Fitting a minibinder to the helices of MTSA-10

A lone tryptophan sits in the loop between two helices of MTSA-10, a secreted antigenic protein from Mycobacterium. Those helices offer a long stretch of alanines and larger hydrophobic residues, edged with polar ones, and our 68-residue minibinder lays two helices of its own along it.

The target sequence: MSEMTTDVATLTSQAHRFEHIADELKESIRRVELTASGLLLAWRGQASLAAQAAIVLFRQAASHQVKQLNEISTKISTAAMHYQQTDSDQTSLLSAQMDF

The starting binder: SSLERTQRELKAFIKELRKPAEEEEAELDEDDDDDDDEDKEMMEKFKEALKELMKKLRTTKEIYKEIQ

This is the structural model for those sequences.
Amino acid sequence: MSEMTTDVATLTSQAHRFEHIADELKESIRRVELTASGLLLAWRGQASLAAQAAIVLFRQAASHQVKQLNEISTKISTAAMHYQQTDSDQTSLLSAQMDF
Amino acid sequence: SSLERTQRELKAFIKELRKPAEEEEAELDEDDDDDDDEDKEMMEKFKEALKELMKKLRTTKEIYKEIQ
């Protein structure tokens, strides 16, 4: 009884914790983009060209990171919901997260 | 993991962003006039944003490993 309750509460708490850090990471990414864009207006010559190329590649990698964070958050939340709905033999939340 | 690979890619481009900023910072330090003060403030904001992003990447990886 308490073991099962602890597992659901733990997974739910971990889902919220991950969501929070993912949101903070997204905000940090946005701040880098904003400050880098501001510097492009001030940079001259080769440094500006290198920075422009680096910003493009950074945006692509950041987009992939954000997409992954969202997918992970969804999978954790889905597992927590499945654990709450499944009561048969020792439900393993991540194992019960089968292909849907 | 796929998250670790994506973070490694992002860290690599953070380093590429840092290189031009370091070159410009060296030029800004040569003269101490009014225009340089605005550039220095923007550079510090950029450097702080990069530092914060790197910290959040590490924290995100740590939390993900705890969930695994």

Every structure here is predicted, and every verdict on binding is inferred from those predictions rather than measured. Each candidate makes substitutions in the baseline, the best binder so far, and is compared with it.

Q: What do F13L and A49L do together? Binder F13 rests on target L57, F58 and A61, while binder A49 lies against target R31 and V32.

A: The predicted effect is strongly negative. L13 touches target A54 and F58 but leaves L57 and A61, and L49 keeps the alanine's partners. Lost aromatic coverage or crowding at 49 could be responsible.

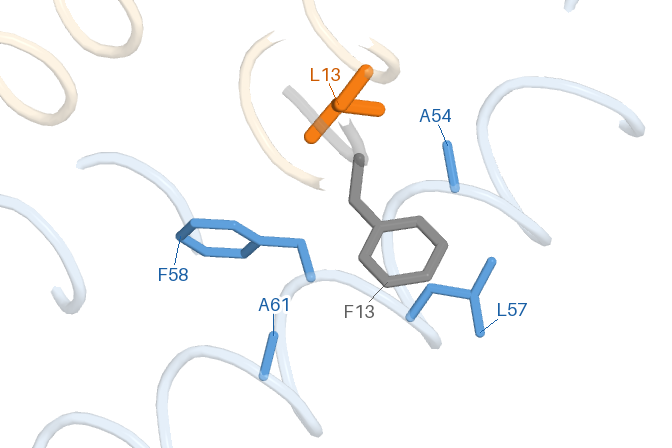
F13L near target A54, L57, F58 and A61, with the old side chain gray, the new one orange and target residues blue. Only one of the repeated predictions is pictured each time, with dashes for its possible hydrogen bonds; the discussion ignores those that don't recur across predictions.

Q: What about A49W alone, replacing the methyl group beside target R31 and V32?

A: Again the predicted effect is negative, and large. The binder has no reliable modelled placement, so its contacts are unknown. A tryptophan is probably too bulky for a spot this close to the target helix.

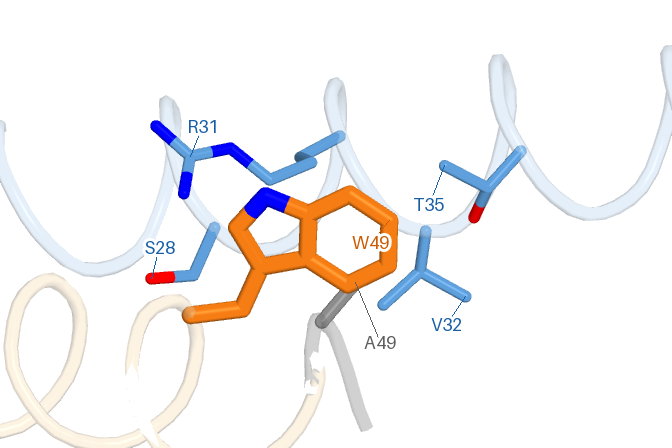
A49W laid onto the earlier design's pose, near target S28, R31, V32 and T35.

Q: How do L17G and L50F fare? Binder L17 covers target A54, I55 and F58, and binder L50 meets target V32.

A: This pair has a strongly negative predicted effect, and the complex is too uncertain to read. Glycine removes a hydrophobic side chain and tends to loosen helices, while phenylalanine may crowd its neighbors. Either could explain it.

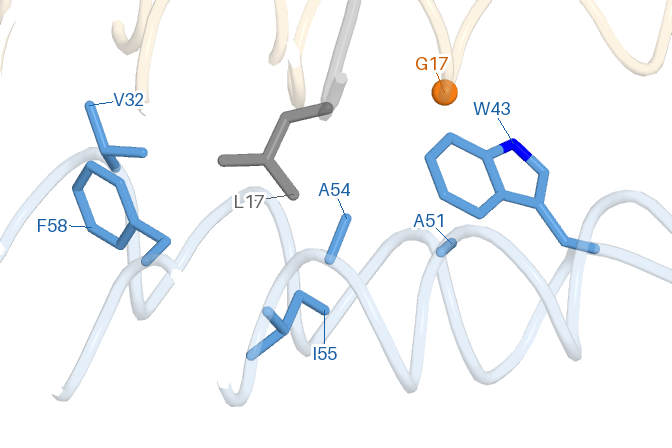
L17G laid onto the earlier design's pose, near target V32, W43, A51, A54, I55 and F58.

Q: What happens with P20L, where the binder's proline touches target A50 and A51?

A: The predicted effect is positive, and P20L enters the baseline. Leucine touches the same alanines. Elsewhere, binder L57 reaches target Q65, and binder E52 loses its salt bridge to target R31. The likely benefit lies in the backbone: proline cannot donate a helical hydrogen bond, whereas leucine can, and still offers a nonpolar surface.

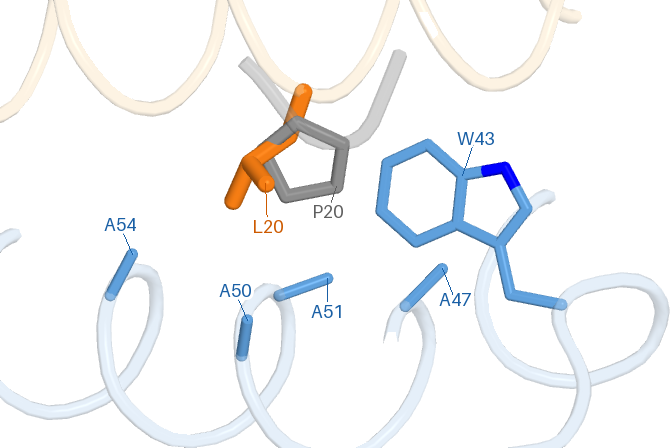
P20L with target W43, A47, A50, A51 and A54.

Q: And L10Y with L57F? Binder L10 nestles among target F58, A61, A62 and Q65, and binder L57 touches target L25 and Q65.

A: The prediction shows a large negative effect, with no dependable arrangement of the two chains. One or both rings may overfill space that suits leucine.

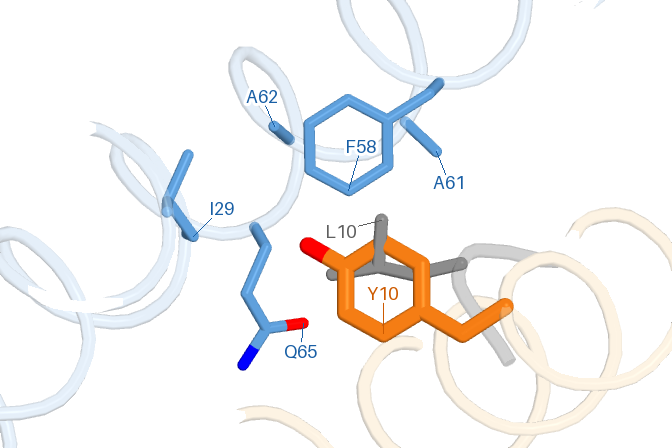
L10Y with target I29, F58, A61, A62 and Q65.

Q: What comes of E24Q and M42L? Binder E24 leans on the loop tryptophan, target W43, and binder M42 on target G38 and L39.

A: The predicted effect is neutral, so the baseline stays. Q24 still meets W43, and L42 adds target T35, while some hydrophobic contacts elsewhere slip away. The charge at 24 appears dispensable.

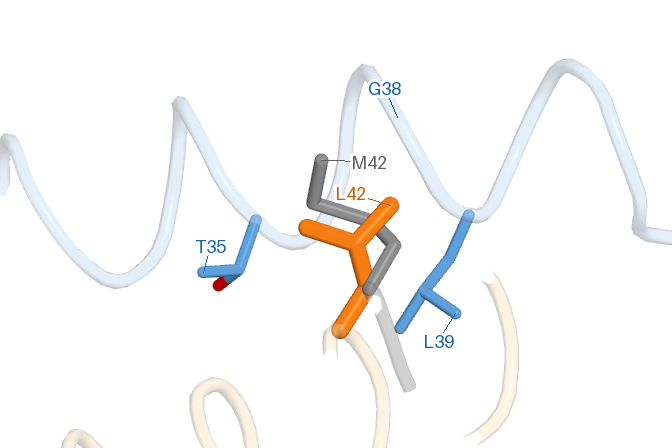
M42L with target T35, G38 and L39.

Q: How does T60D perform, given that the binder's threonine touches target F18?

A: Its predicted effect is negative. D60 leaves F18 and meets F100, the target's last residue, while binder K56 and T59 lose target L25 and I21. In this setting, a charge near hydrophobic side chains may unsettle the local fit.

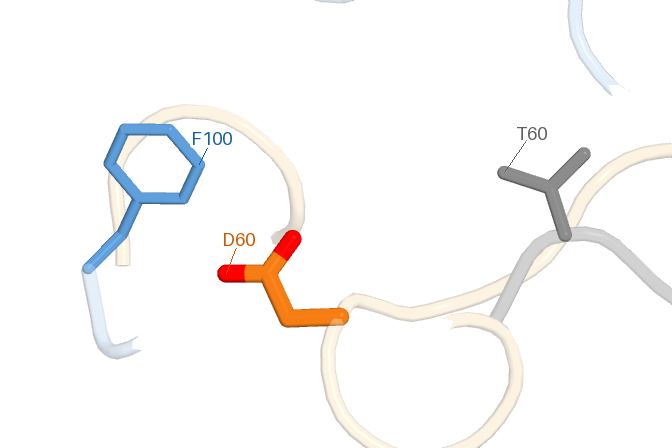
T60D with target F100, the old binder laid onto the new pose.

Q: What about L20D plus K56Q? Binder L20 covers target A50 and A51. Binder K56 lies along target E24 and L25, forming a salt bridge with the glutamate.

A: Together they have a negative predicted effect. D20 gains a hydrogen bond to the backbone of target A51, but Q56 gives up the salt bridge and L25. That loss may be the cost, or it may be placing a weak helix former, aspartate, against nonpolar alanines.

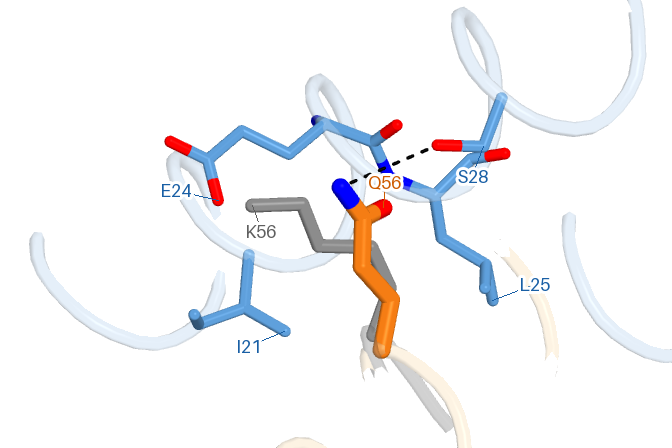
K56Q with target I21, E24, L25 and S28.

Q: What do K45G and E66K change? Binder K45 only grazes target T35, and binder E66 forms a salt bridge with target R17.

A: The predicted effect is neutral, and neither is kept. G45 remains marginal, and K66 puts a positive charge near the positive R17. The original bridge seems to contribute little, perhaps because water screens charges at the interface's edge.

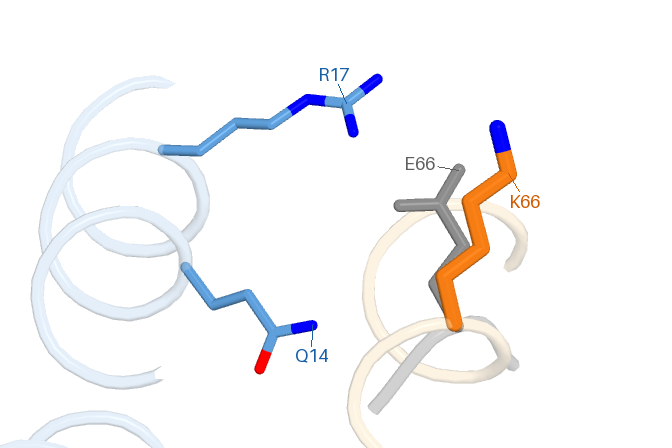
E66K with target Q14 and R17.

Q: How about E16D and L17V? Binder E16 just brushes target A54, while binder L17 spans target A54, I55 and F58.

A: Here the predicted effect is negative. D16 has no consistent partner, and V17 reaches only A54. Along with the glycine candidate, this suggests that position 17 needs leucine's length, though neither substitution there comes alone.

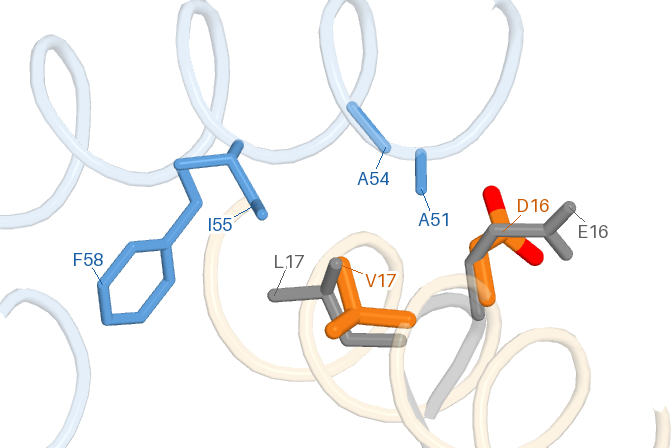
L17V and E16D with target A51, A54, I55 and F58.

Q: What follows from Q7R and F46L? Binder Q7 makes a backbone hydrogen bond with target Q65, and binder F46 covers target T35, A36 and L39.

A: The predicted effect comes out negative. R7 keeps the bond and also rests against Q65, while L46 keeps the ring's partners and adds target V32. The contacts don't explain the decline, though leucine may fill this space less fully.

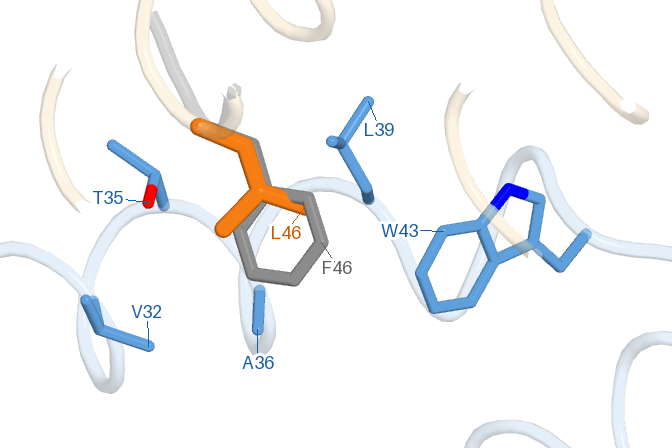
F46L with target V32, T35, A36, L39 and W43.

Q: And E24F with L53M? Binder E24 touches target W43, and binder L53 sits among target L25, S28, I29, V32 and F58.

A: With a neutral predicted effect, the baseline stands. F24 contacts target A42 and W43, but binder M43 loses the tryptophan. M53 keeps the leucine's partners except V32. Gains and losses may simply cancel.

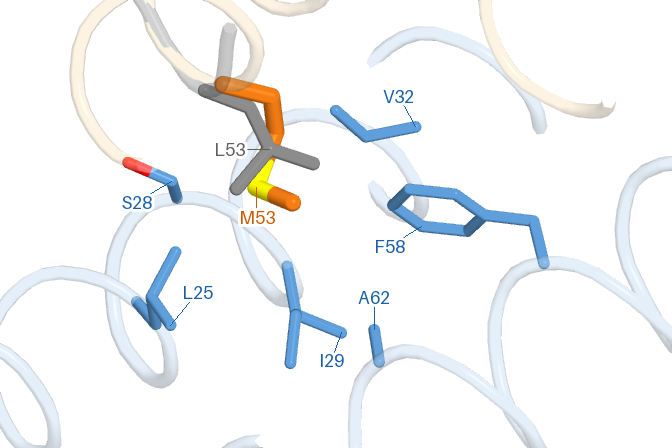
L53M with target L25, S28, I29, V32, F58 and A62.

Q: What do two tyrosines, F46Y and T60Y, bring? Binder F46 lies over target T35, A36 and L39, and binder T60 against target F18.

A: They bring a negative predicted effect. Y46 retains its partners, and Y60 spreads across target F18, I21, L25 and L69, so broader contact is not enough. Burying a hydroxyl at either position could carry a penalty.

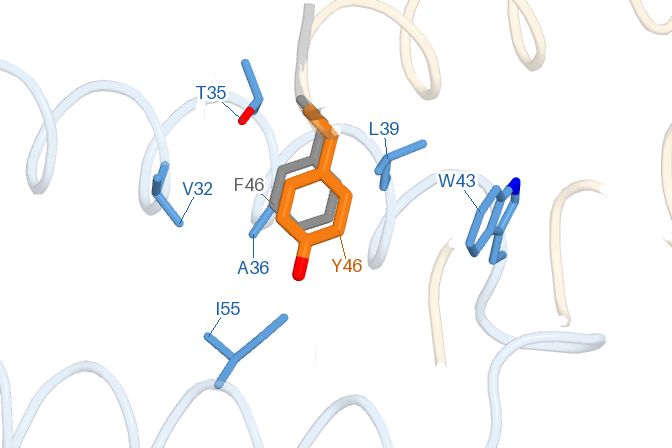
F46Y with target V32, T35, A36, L39, W43 and I55.

Q: What does I14V do, where the binder's isoleucine touches target F58?

A: Its predicted effect is neutral, and isoleucine stays. Valine still reaches F58, so the extra carbon seems unimportant.

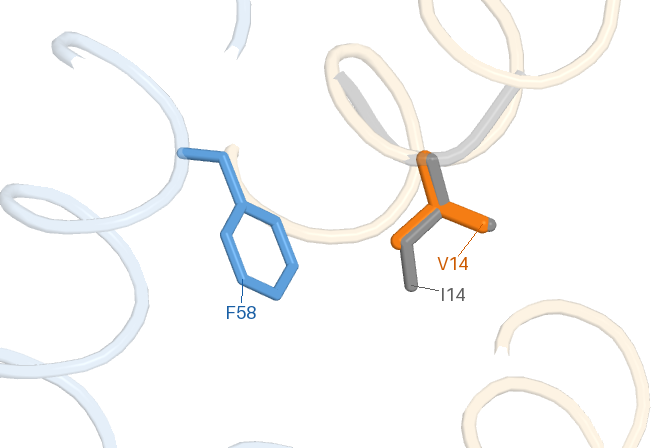
I14V with target F58.

Q: How do L3F and A49N fare? Binder L3 touches target I72, and binder A49 sits by target R31 and V32.

A: The predicted effect is positive, and both join the baseline. F3 extends over target Q65, Q68, L69 and I72. N49 keeps the alanine's partners and hydrogen-bonds to target T35 and the backbone of R31. A ring may suit the broad surface at 3, and a compact amide the polar groups near 49, but the credit cannot be divided.

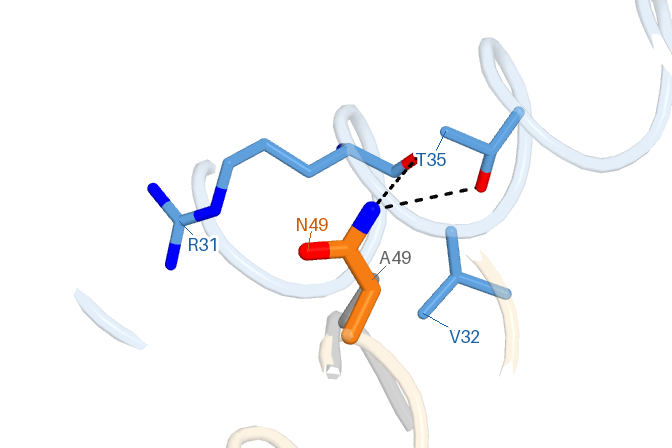
A49N with target R31, V32 and T35.

Q: What about T6S combined with T60D? Binder T6 touches target H64, Q65 and Q68, hydrogen-bonding to H64 and Q68. In this baseline, binder T60 touches target L69.

A: The pair has a positive predicted effect and is carried forward. S6 hydrogen-bonds to target H64 and Q65. D60 meets target I21, whose backbone gains a hydrogen bond from binder K56. Since T60D alone was negative earlier, serine may supply the benefit, or the changed baseline may accommodate aspartate better.

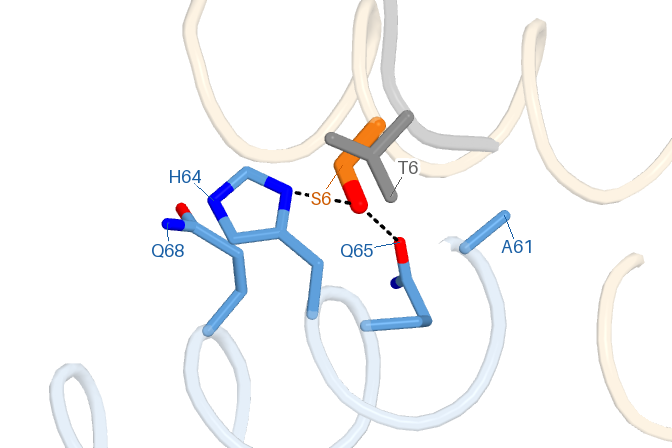
T6S with target A61, H64, Q65 and Q68.

Q: What happens with I63E, where the binder's isoleucine lies against target R17, F18 and I21?

A: The predicted effect is neutral, leaving the baseline in place. E63 keeps those neighbors and adds a salt bridge to R17, which may only offset the loss of a hydrophobic side chain.

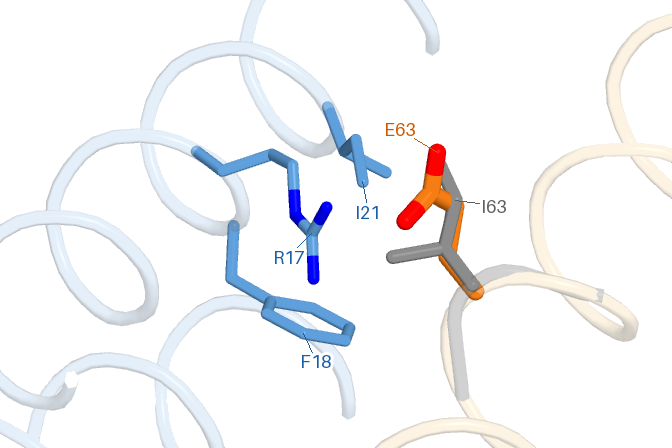
I63E with target R17, F18 and I21.

The best design overall carries L3F, T6S, P20L, A49N and T60D. It is predicted to be far better than the start, with a confidently modelled interface.

The final binder: SSFERSQRELKAFIKELRKLAEEEEAELDEDDDDDDDEDKEMMEKFKENLKELMKKLRTDKEIYKEIQ

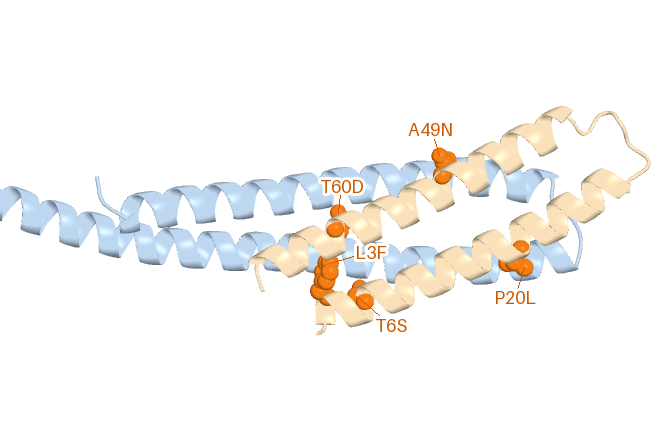
The final complex, with the target pale blue, the binder pale orange and side chains that differ from the start as orange spheres.

So what does MTSA-10 want? The predictions favor a closely fitted hydrophobic core: binder L10, F13, L17 and L53 around target F58, and binder F46 over target T35, A36 and L39. They favor helix-friendly leucine over proline at binder position 20. Positions 14, 24, 42 and 63 seem more forgiving, and 53 accepts methionine.

Around that core, the predictions favor an aromatic ring at binder position 3 near target I72, a small hydroxyl at 6 by target H64 and Q65, and a compact hydrogen-bonding side chain at 49 by target R31 and T35, though each arrives as part of a pair. Lysine at 56, facing target E24, looks worth keeping, whereas salt bridges to target R17 earn little and aspartate at 60 depends on context.

The clearest thing to avoid is tryptophan at binder position 49. On the weaker evidence of paired substitutions, the predictions also disfavor shrinking 13 or 17, replacing the phenylalanine at 46, and putting aromatic rings at 10, 50, 57 or 60.